A nanobody against a DNA repair protein-like protein

The nanobody covers a mixed surface on its target, a DNA repair protein-like protein: a helical stretch bearing hydrophobic and charged side chains, the neighbouring strands, and a loop near the amino terminus. All structures and binding effects here are computed, not measured in a laboratory.

Target sequence: MNSLTERKIQQLLGKKLFLRKICIPNVLMWRPHNTEYEADFIYFDLKTRYVTEVEIKTSIEDFRRDFKKNHQHDNCNIKYLYYAIPIEVYALNKTEVLDAIGNNGLILITYKVRKDGAIIEQVDFKKRAKARKGTIPLNQNKLEYFMKIGCMKWVNR

Starting nanobody: EVQLQASGGGFVQPGGSLRLSCAASGATEYAVLAGWFRQAPGKEREFVSAINLYIPDRHYYADSVKGRFTISRDNSKNTVYLQMNSLRAEDTATYYCAWYDPRYDSGDFRYWGQGTQVTVSS

Predicted starting complex, target first:
């Protein structure tokens, strides 16, 4: 098993969530003032239609860089924001990580050993995100758009 | 329960080398990360190095020791080593090994050894 990559973490998240959520990796999100950004991963369900965004950082340096850039995550449909990081990054930088994410959530990529000795990577929702204010659910047009784009994003990986 | 026994400390002149060992016994199969920390008198304990117990290519160093210290482990994952080269006076401290078990909510390393003294002095 090599270093954890964004692609691998996206696969782990999708596998964890696919039965109950529509999951989309590497998706363009619109912002106010006619601009866009690329979300690493989003998910939502068809009943509530509120979006959760997951920002994936594979090192403490990547994590710190996001904080310095003042990444805004200001799409109006994003109700929850999570940071997903390897357990080692969290364990060695716990206070810095918890302070920087504030009211946002934390997902840890952990490991367990199966009975046959195989090492299995796991997704652990370590800290629940608080709902962001002023957000709205996806309307029908946006829902249909994301469902079409989601199929394309997984196929074209 | 995991018990940790650190050894290998001692007196050495500046520029010298020491090799620390940390042997773990007990229910070690759930730990994912092992590390070394140090504490000099009057200072707070600081991180030195850590290694993932399943993926040994994932290892970490404090900036103050990069290029001089090397962490490694044996195939059993029960013993972790710290090779300390080019030692300096500021490396003088008690060195503690610690093992991280993600099942516990504390967020700190759960298991700690008693420590081994490293003294770098001419």
């Amino acid at each position: 098993m090599n270093s954890l990559t964004e692609r691998k973490i996206q696969q782990l998240l999708g596998k964890k969530l696919f039965l109950r959520k529509i999951c989309i990796p590497n998706v363009l999100m619109w912002r106010p003032h006619n601009t866009e950004y690329e979300a690493d991963f989003i998910y939502f369900d068809l009943k509530t239609r509120y979006v959760t965004e997951v920002e994936i950082k594979t090192s403490i340096e990547d994590f710190r860089r996001d904080f310095k850039k003042n990444h805004q995550h200001d799409n109006c449909n994003i109700k929850y924001l999570y940071y997903a990081i390897p357990i080692e990054v969290y364990a060695l930088n716990k206070t810095e990580v918890l302070d920087a994410i504030g009211n946002n959530g934390l997902i840890l990529i952990t490991y367990k050993v199966r009975k046959d000795g195989a090492i299995i990577e796991q997704v652990d929702f370590k800290k629940r995100a608080k709902a962001r204010k002023g957000t709205i659910p996806l309307n029908q047009n946006k829902l249909e758009y994301f469902m079409k784009i989601g199929c394309m994003k997984w196929v074209n990986r | 329960e995991v018990q940790l026994q650190a050894s290998g400390g001692g007196f050495v002149q500046p520029g010298g080398s020491l090799r620390l060992s940390c042997a773990a016994s007990g229910a070690t199969e759930y730990a994912v990360l092992a590390g070394w920390f140090r504490q000099a008198p009057g200072k707070e304990r600081e991180f030195v190095s850590a290694i993932n117990l399943y993926i040994p290519d994932r290892h970490y160093y404090a900036d103050s020791v990069k290029g001089r210290f090397t962490i490694s482990r044996d195939n059993s994952k029960n013993t972790v080593y710290l090779q300390m080269n080019s030692l300096r006076a500021e490396d003088t401290a008690t060195y503690y090994c610690a093992w991280y078990d993600p099942r516990y909510d504390s967020g700190d390393f759960r298991y700690w050894g008693q420590g081994t003294q490293v003294t770098v002095s001419s």

Numbering runs sequentially along each chain and follows no antibody scheme. Each mutant is compared with the baseline, the best design so far.

The first mutant combines Tyr54Val, Ile55Leu and Arg58His in CDR2 with Phe109Leu in CDR3. Originally, Tyr54 lies against target Val113 and Ile119, Ile55 against target Tyr111, and Phe109 against target Leu92. Arg58 touches target Leu4 and hydrogen-bonds to target Tyr111 and the Asn2 backbone. The call is that predicted binding is down. No reliable pose emerges, and no single change can be blamed.

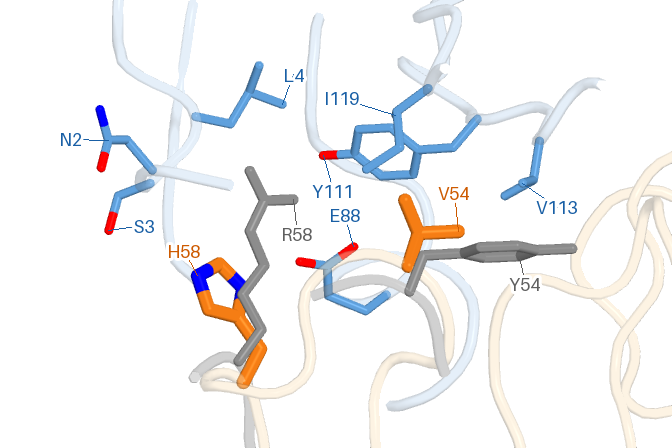
Arg58His and Tyr54Val, with old side chains gray, new ones orange, and target residues including Leu4, Tyr111 and Val113 blue. These views use one predicted model apiece and draw its polar contacts as dashes; the text follows the consensus of the predictions, so the two can differ.

Phe109Val alone replaces the CDR3 ring resting on target Leu92. With this change, the modelled association seems to deteriorate. The binder cannot be placed with confidence, but valine may be too short to reach the leucine.

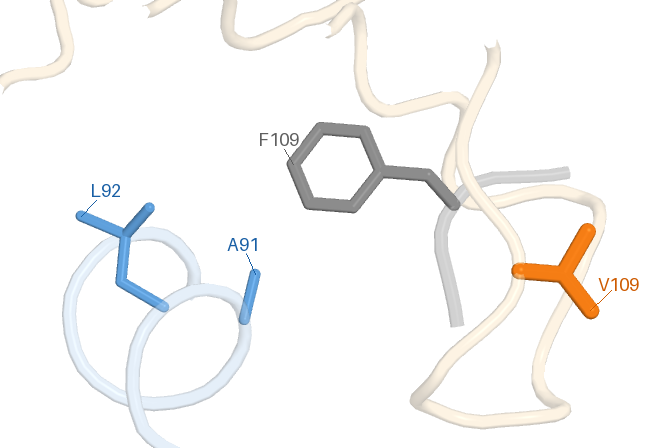
Phe109Val beside target Ala91 and Leu92.

Leu33Ser alters a CDR1 residue that sits against target Glu88 and Leu92. The computed verdict is destabilizing for binding. The pose is uncertain, though a small polar serine would plausibly leave this part of the helix poorly covered.

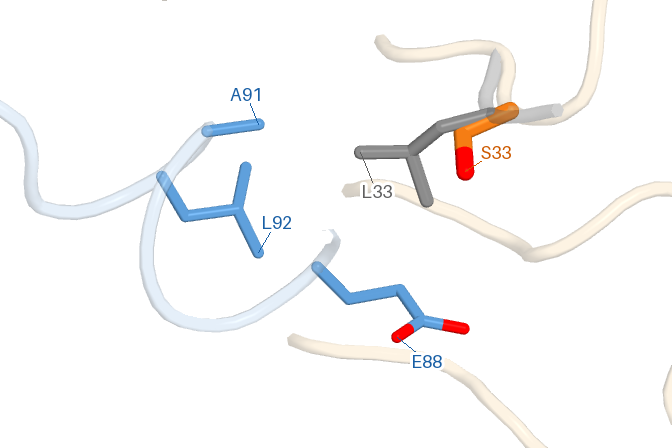
Leu33Ser laid onto the earlier design's pose, with target Glu88, Ala91 and Leu92.

Leu33Tyr puts a ring in place of that same leucine on target Glu88 and Leu92. This mutant's predicted binding is weaker than the baseline's, again without a dependable pose. Since smaller and larger replacements both lose, the site may prefer a medium-sized, nonpolar side chain.

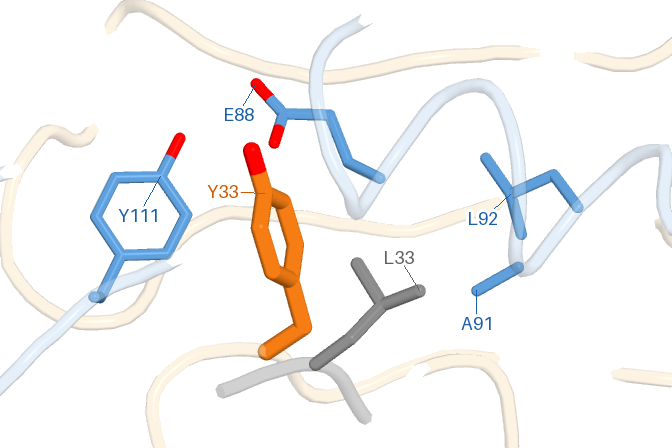
Leu33Tyr with target Glu88, Ala91, Leu92 and Tyr111.

Val32Glu, Asn52Val, Asp105Ser and Phe109Leu span all three CDRs. Val32 grazes target Ile87 and Tyr111, Asn52 hydrogen-bonds to target Glu88, Asp105 pairs with target Lys126, and Phe109 covers target Leu92. Together the substitutions sharply reduce predicted affinity. There is no trustworthy pose to inspect, but removing polar partners while putting a charge near hydrophobic surface could be costly.

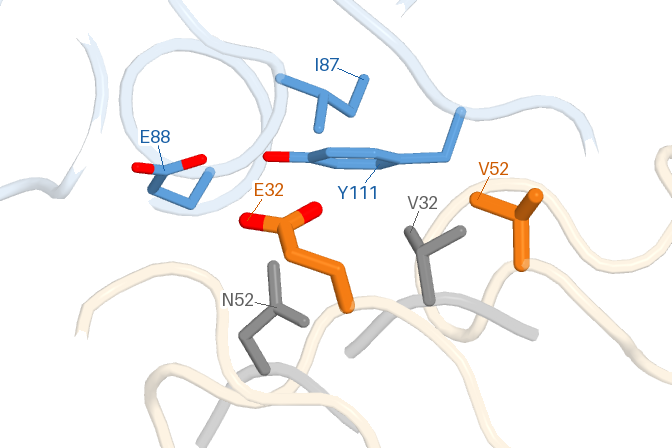
Val32Glu and Asn52Val with target Ile87, Glu88 and Tyr111.

Asp108Glu, still on the starting design, lengthens a CDR3 acid that only just reaches target Lys94. Here the prediction is that binding goes up, and the mutant becomes the baseline. Glu108 forms a salt bridge with that lysine, presumably because the extra methylene brings its carboxylate into range.

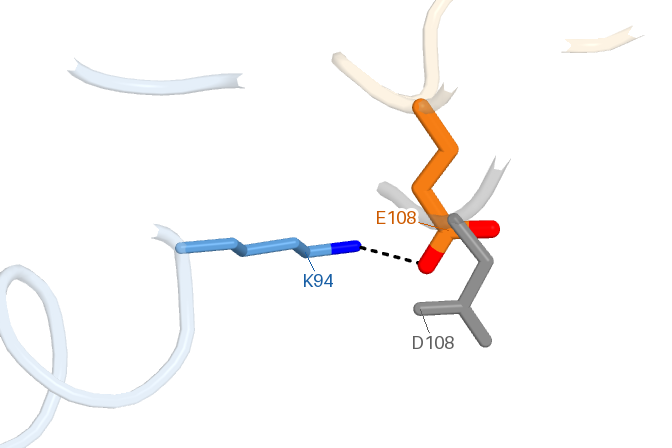
Asp108Glu beside target Lys94.

Tyr30Gly removes a CDR1 ring that merely brushes target Val113. With glycine, the computed association seems to weaken. Position 30 has no persistent contact, although binder Arg58 gains a salt bridge to target Glu88. The contacts do not explain the loss; glycine may loosen the loop.

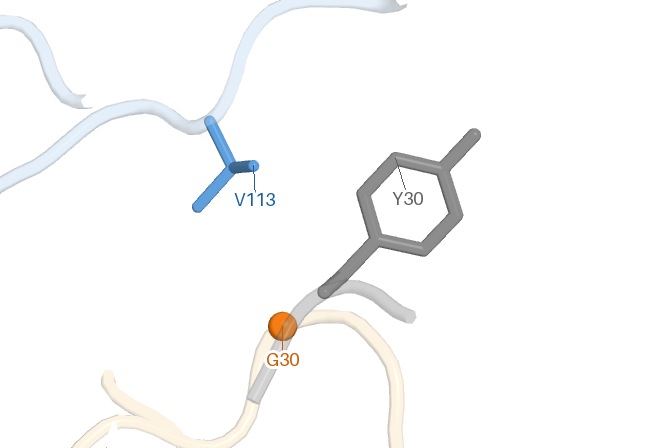
Tyr30Gly beside target Val113.

Glu29Ser, Tyr54Ile, Ile55Tyr and Gly107Glu come together. Tyr54 rests on target Val113 and Ile119, while the others make glancing contacts: Glu29 with target Val113, Ile55 with target Tyr111, and Gly107 with target Ile87, Tyr90 and Ala91. The predicted verdict is stabilizing for binding, and all four are carried forward.

In a shifted pose, Ser29 makes a backbone-to-backbone hydrogen bond with target Val113, and Ile54 lies on target Tyr111 and Ile119. Tyr55 spreads over target Ser3, Leu4 and Tyr111 and hydrogen-bonds to target Glu121, while Glu107 hardly engages. Binder Asp57 now bonds to target Ser3, and binder Arg58 trades its links to target Asn2, Tyr111 and Glu121 for Pro86 and the Thr58 backbone. Tyr55 is an appealing explanation, but its effect is not isolated.

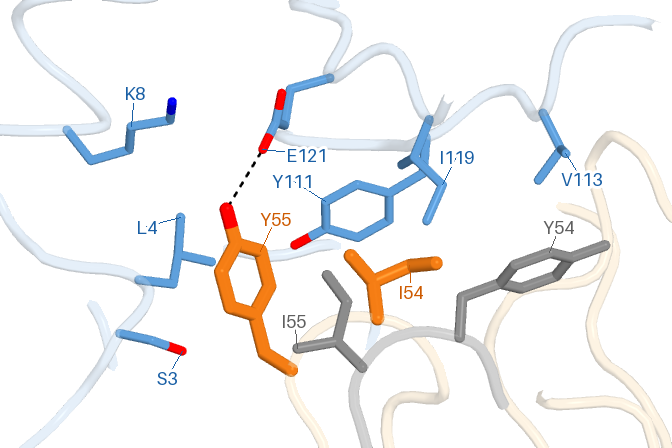
Ile55Tyr and Tyr54Ile with target Ser3, Leu4, Tyr111, Ile119 and Glu121.

Val32Ile adds a methyl group to a CDR1 residue now seated on target Tyr111. This mutant's modelled binding is far weaker than the baseline's. Isoleucine keeps the contact, but binder Arg58 loses its packing against target Leu4 and Glu88, and binder Tyr100 its packing against target Lys94. I suspect that space is tight and the added bulk disturbs the wider fit.

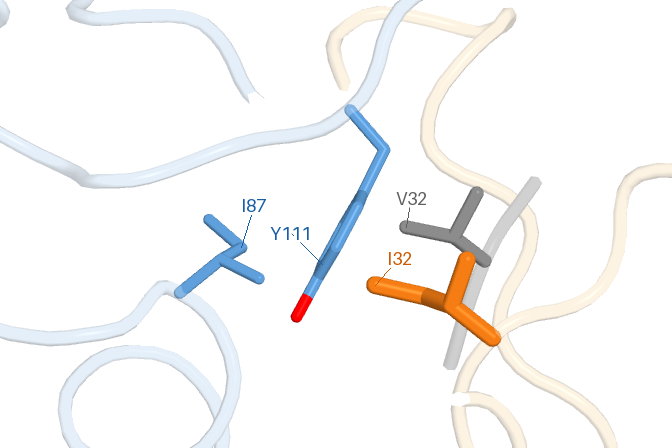
Val32Ile with target Ile87 and Tyr111.

Tyr30Gly returns on the current baseline, where the ring leans on target Lys112. The substitution reduces predicted affinity. Glycine scarcely reaches target Val113, and CDR3 loses contacts with target Ile87 and Lys94 while gaining others with target Tyr90 and Lys126. Losing in both settings suggests that the tyrosine also supports the loop's shape.

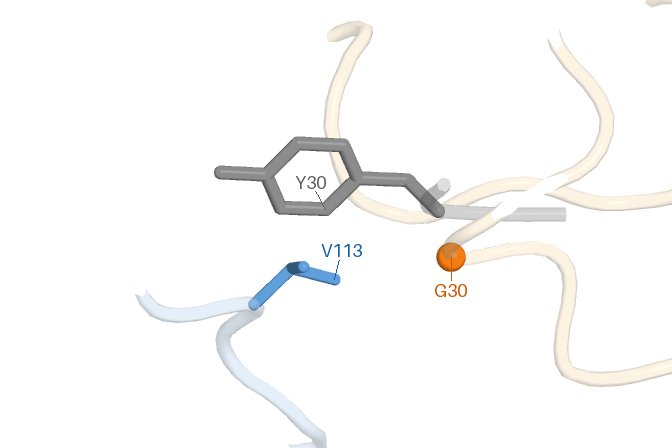
Tyr30Gly near target Val113, with the old binder laid onto the new pose.

Tyr100Ile replaces a CDR3 ring that contacts target Ile87, Ala91 and Lys94 and hydrogen-bonds to the lysine. The computed call is that binding is up, so Ile100 joins the baseline. It only skims target Ala91, and binder Asp105 loses its salt bridge. However, the pose shifts: binder Tyr30 and Val32 gain packing on target Val113 and Ile119 respectively, and binder Asn52 bonds to target Tyr111. Removing the ring may let the nanobody settle toward the strands.

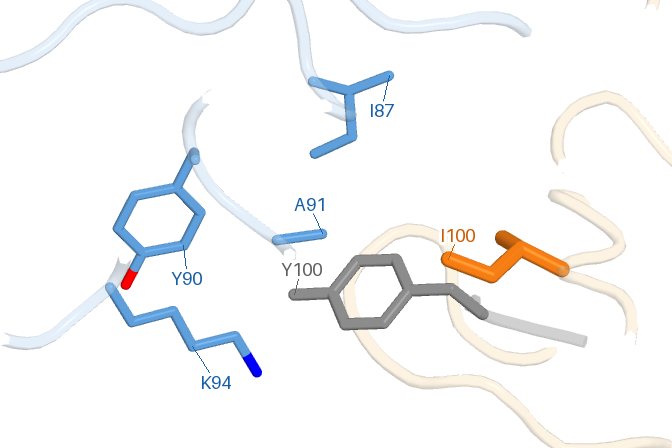
Tyr100Ile with target Ile87, Tyr90, Ala91 and Lys94.

The next mutant carries Tyr30Asn, Leu33Phe, Asp57Glu and Arg103Val. Beforehand, Tyr30 covers target Val113, Gly117 and Ile119, Leu33 meets target Glu88, Asp57 hydrogen-bonds to target Ser3, and Arg103 lies along target Val113. With these changes, the modelled association seems to worsen. Phe33 adds target Leu92, but Asn30 keeps only target Val113, Glu57 loses the hydrogen bond, and Val103 makes little contact. Thinner coverage of the strands may contribute.

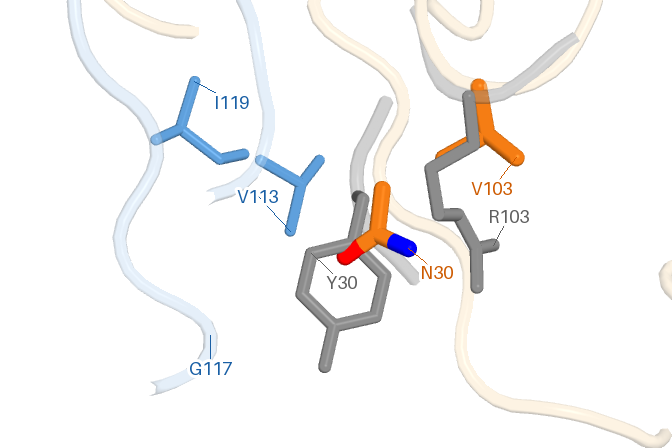
Tyr30Asn and Arg103Val with target Val113, Gly117 and Ile119.

Ser106Pro changes a CDR3 residue in marginal contact with target Ile87 and Thr110. The modelled verdict is stabilizing for binding, and the proline is kept. It nestles against target Ile87, binder Phe109 regains target Leu92, and binder Glu107 no longer sits near the like charge of target Asp124. Proline probably provides nonpolar surface while holding the loop in a useful shape.

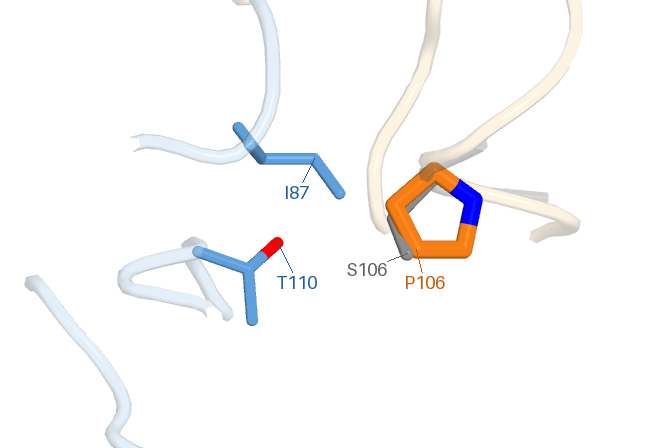
Ser106Pro with target Ile87 and Thr110.

Glu107Pro alters the adjacent residue, which rests on target Tyr90, hydrogen-bonds through its backbone to target Lys94, and forms a salt bridge with target Lys126. This mutant's binding is predicted to be much weaker than the baseline's. Proline touches target Ile87 and Tyr90 but loses the polar links, though binder Asp105 picks up target Lys126. Binder Tyr30 and Asn52 also lose contacts, suggesting that consecutive prolines strain the overall fit.

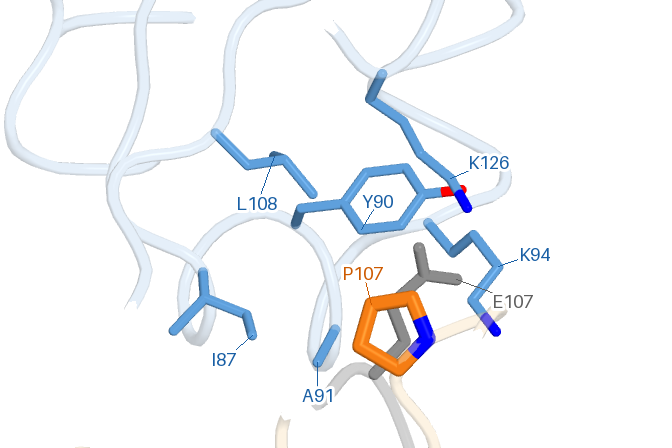
Glu107Pro with target Ile87, Tyr90, Lys94 and Lys126.

Another mutant combines Tyr30Phe, Ala31Arg, Asp57Glu and Pro102Phe. In the baseline, Tyr30 spans target Val113, Gly117 and Ile119, Ala31 grazes target Ile119, Asp57 bonds to target Ser3, and Pro102 sits on target Tyr111. These substitutions greatly reduce computed affinity. Phe102 reaches across target Tyr111, Lys112, Val113 and Ile119, but Phe30 retains only target Val113, Arg31 finds no stable partner, and Glu57 loses the hydrogen bond. The new ring at 102 may displace its neighbours, although the changes cannot be separated.

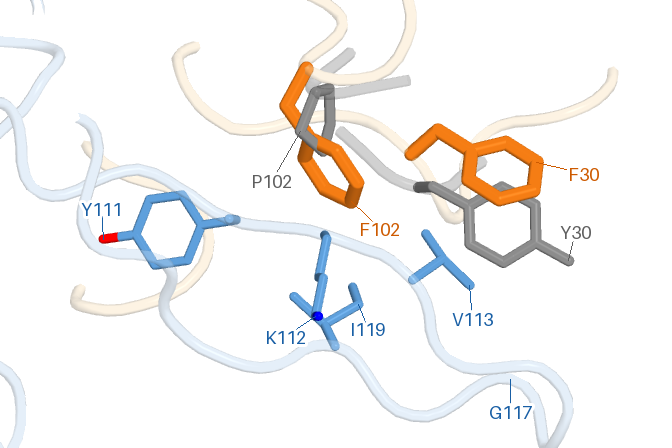
Pro102Phe and Tyr30Phe with target Tyr111, Lys112, Val113, Gly117 and Ile119.

The best design overall carries Glu29Ser, Tyr54Ile, Ile55Tyr, Tyr100Ile, Ser106Pro, Gly107Glu and Asp108Glu. Its predicted binding is far better than the starting nanobody's, and its interface is modelled with confidence.

Final sequence: EVQLQASGGGFVQPGGSLRLSCAASGATSYAVLAGWFRQAPGKEREFVSAINLIYPDRHYYADSVKGRFTISRDNSKNTVYLQMNSLRAEDTATYYCAWIDPRYDPEEFRYWGQGTQVTVSS

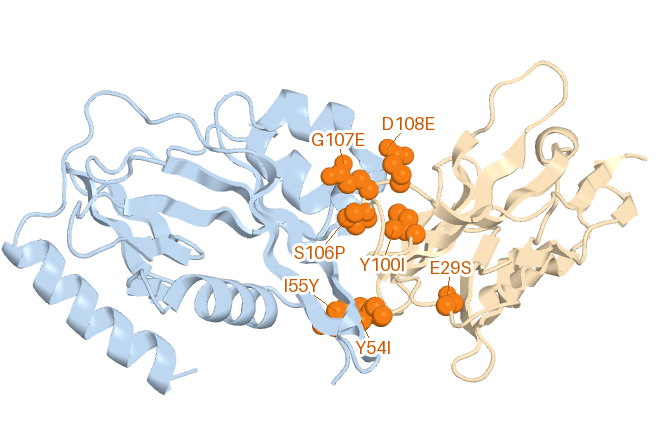
The whole final complex, with the target pale blue, the binder pale orange, and side chains that differ from the start as orange spheres.

The predictions favor a binder that covers two hydrophobic patches and pairs with the charges around them. Over target Tyr111, Val113 and Ile119, that means binder tyrosine at 30 and compact nonpolar residues in Val32, Ile54 and Pro102. Binder Tyr55 and Asp57 extend the interface to the target's amino-terminal loop. Along the helical stretch, binder Leu33, Phe47, Tyr60, Pro106 and Phe109 supply the packing. Binder Asn52, Arg58 and Tyr60 give target Glu88 its polar partners, and glutamates at binder 107 and 108 reach target Lys126 and Lys94.

The predictions disfavor glycine at binder position 30, extra bulk at 32, serine or tyrosine at 33, proline at 107 and valine at 109. At 100 they prefer isoleucine to a tyrosine that touches more of the target, so a side chain is best judged by how the whole interface fits around it.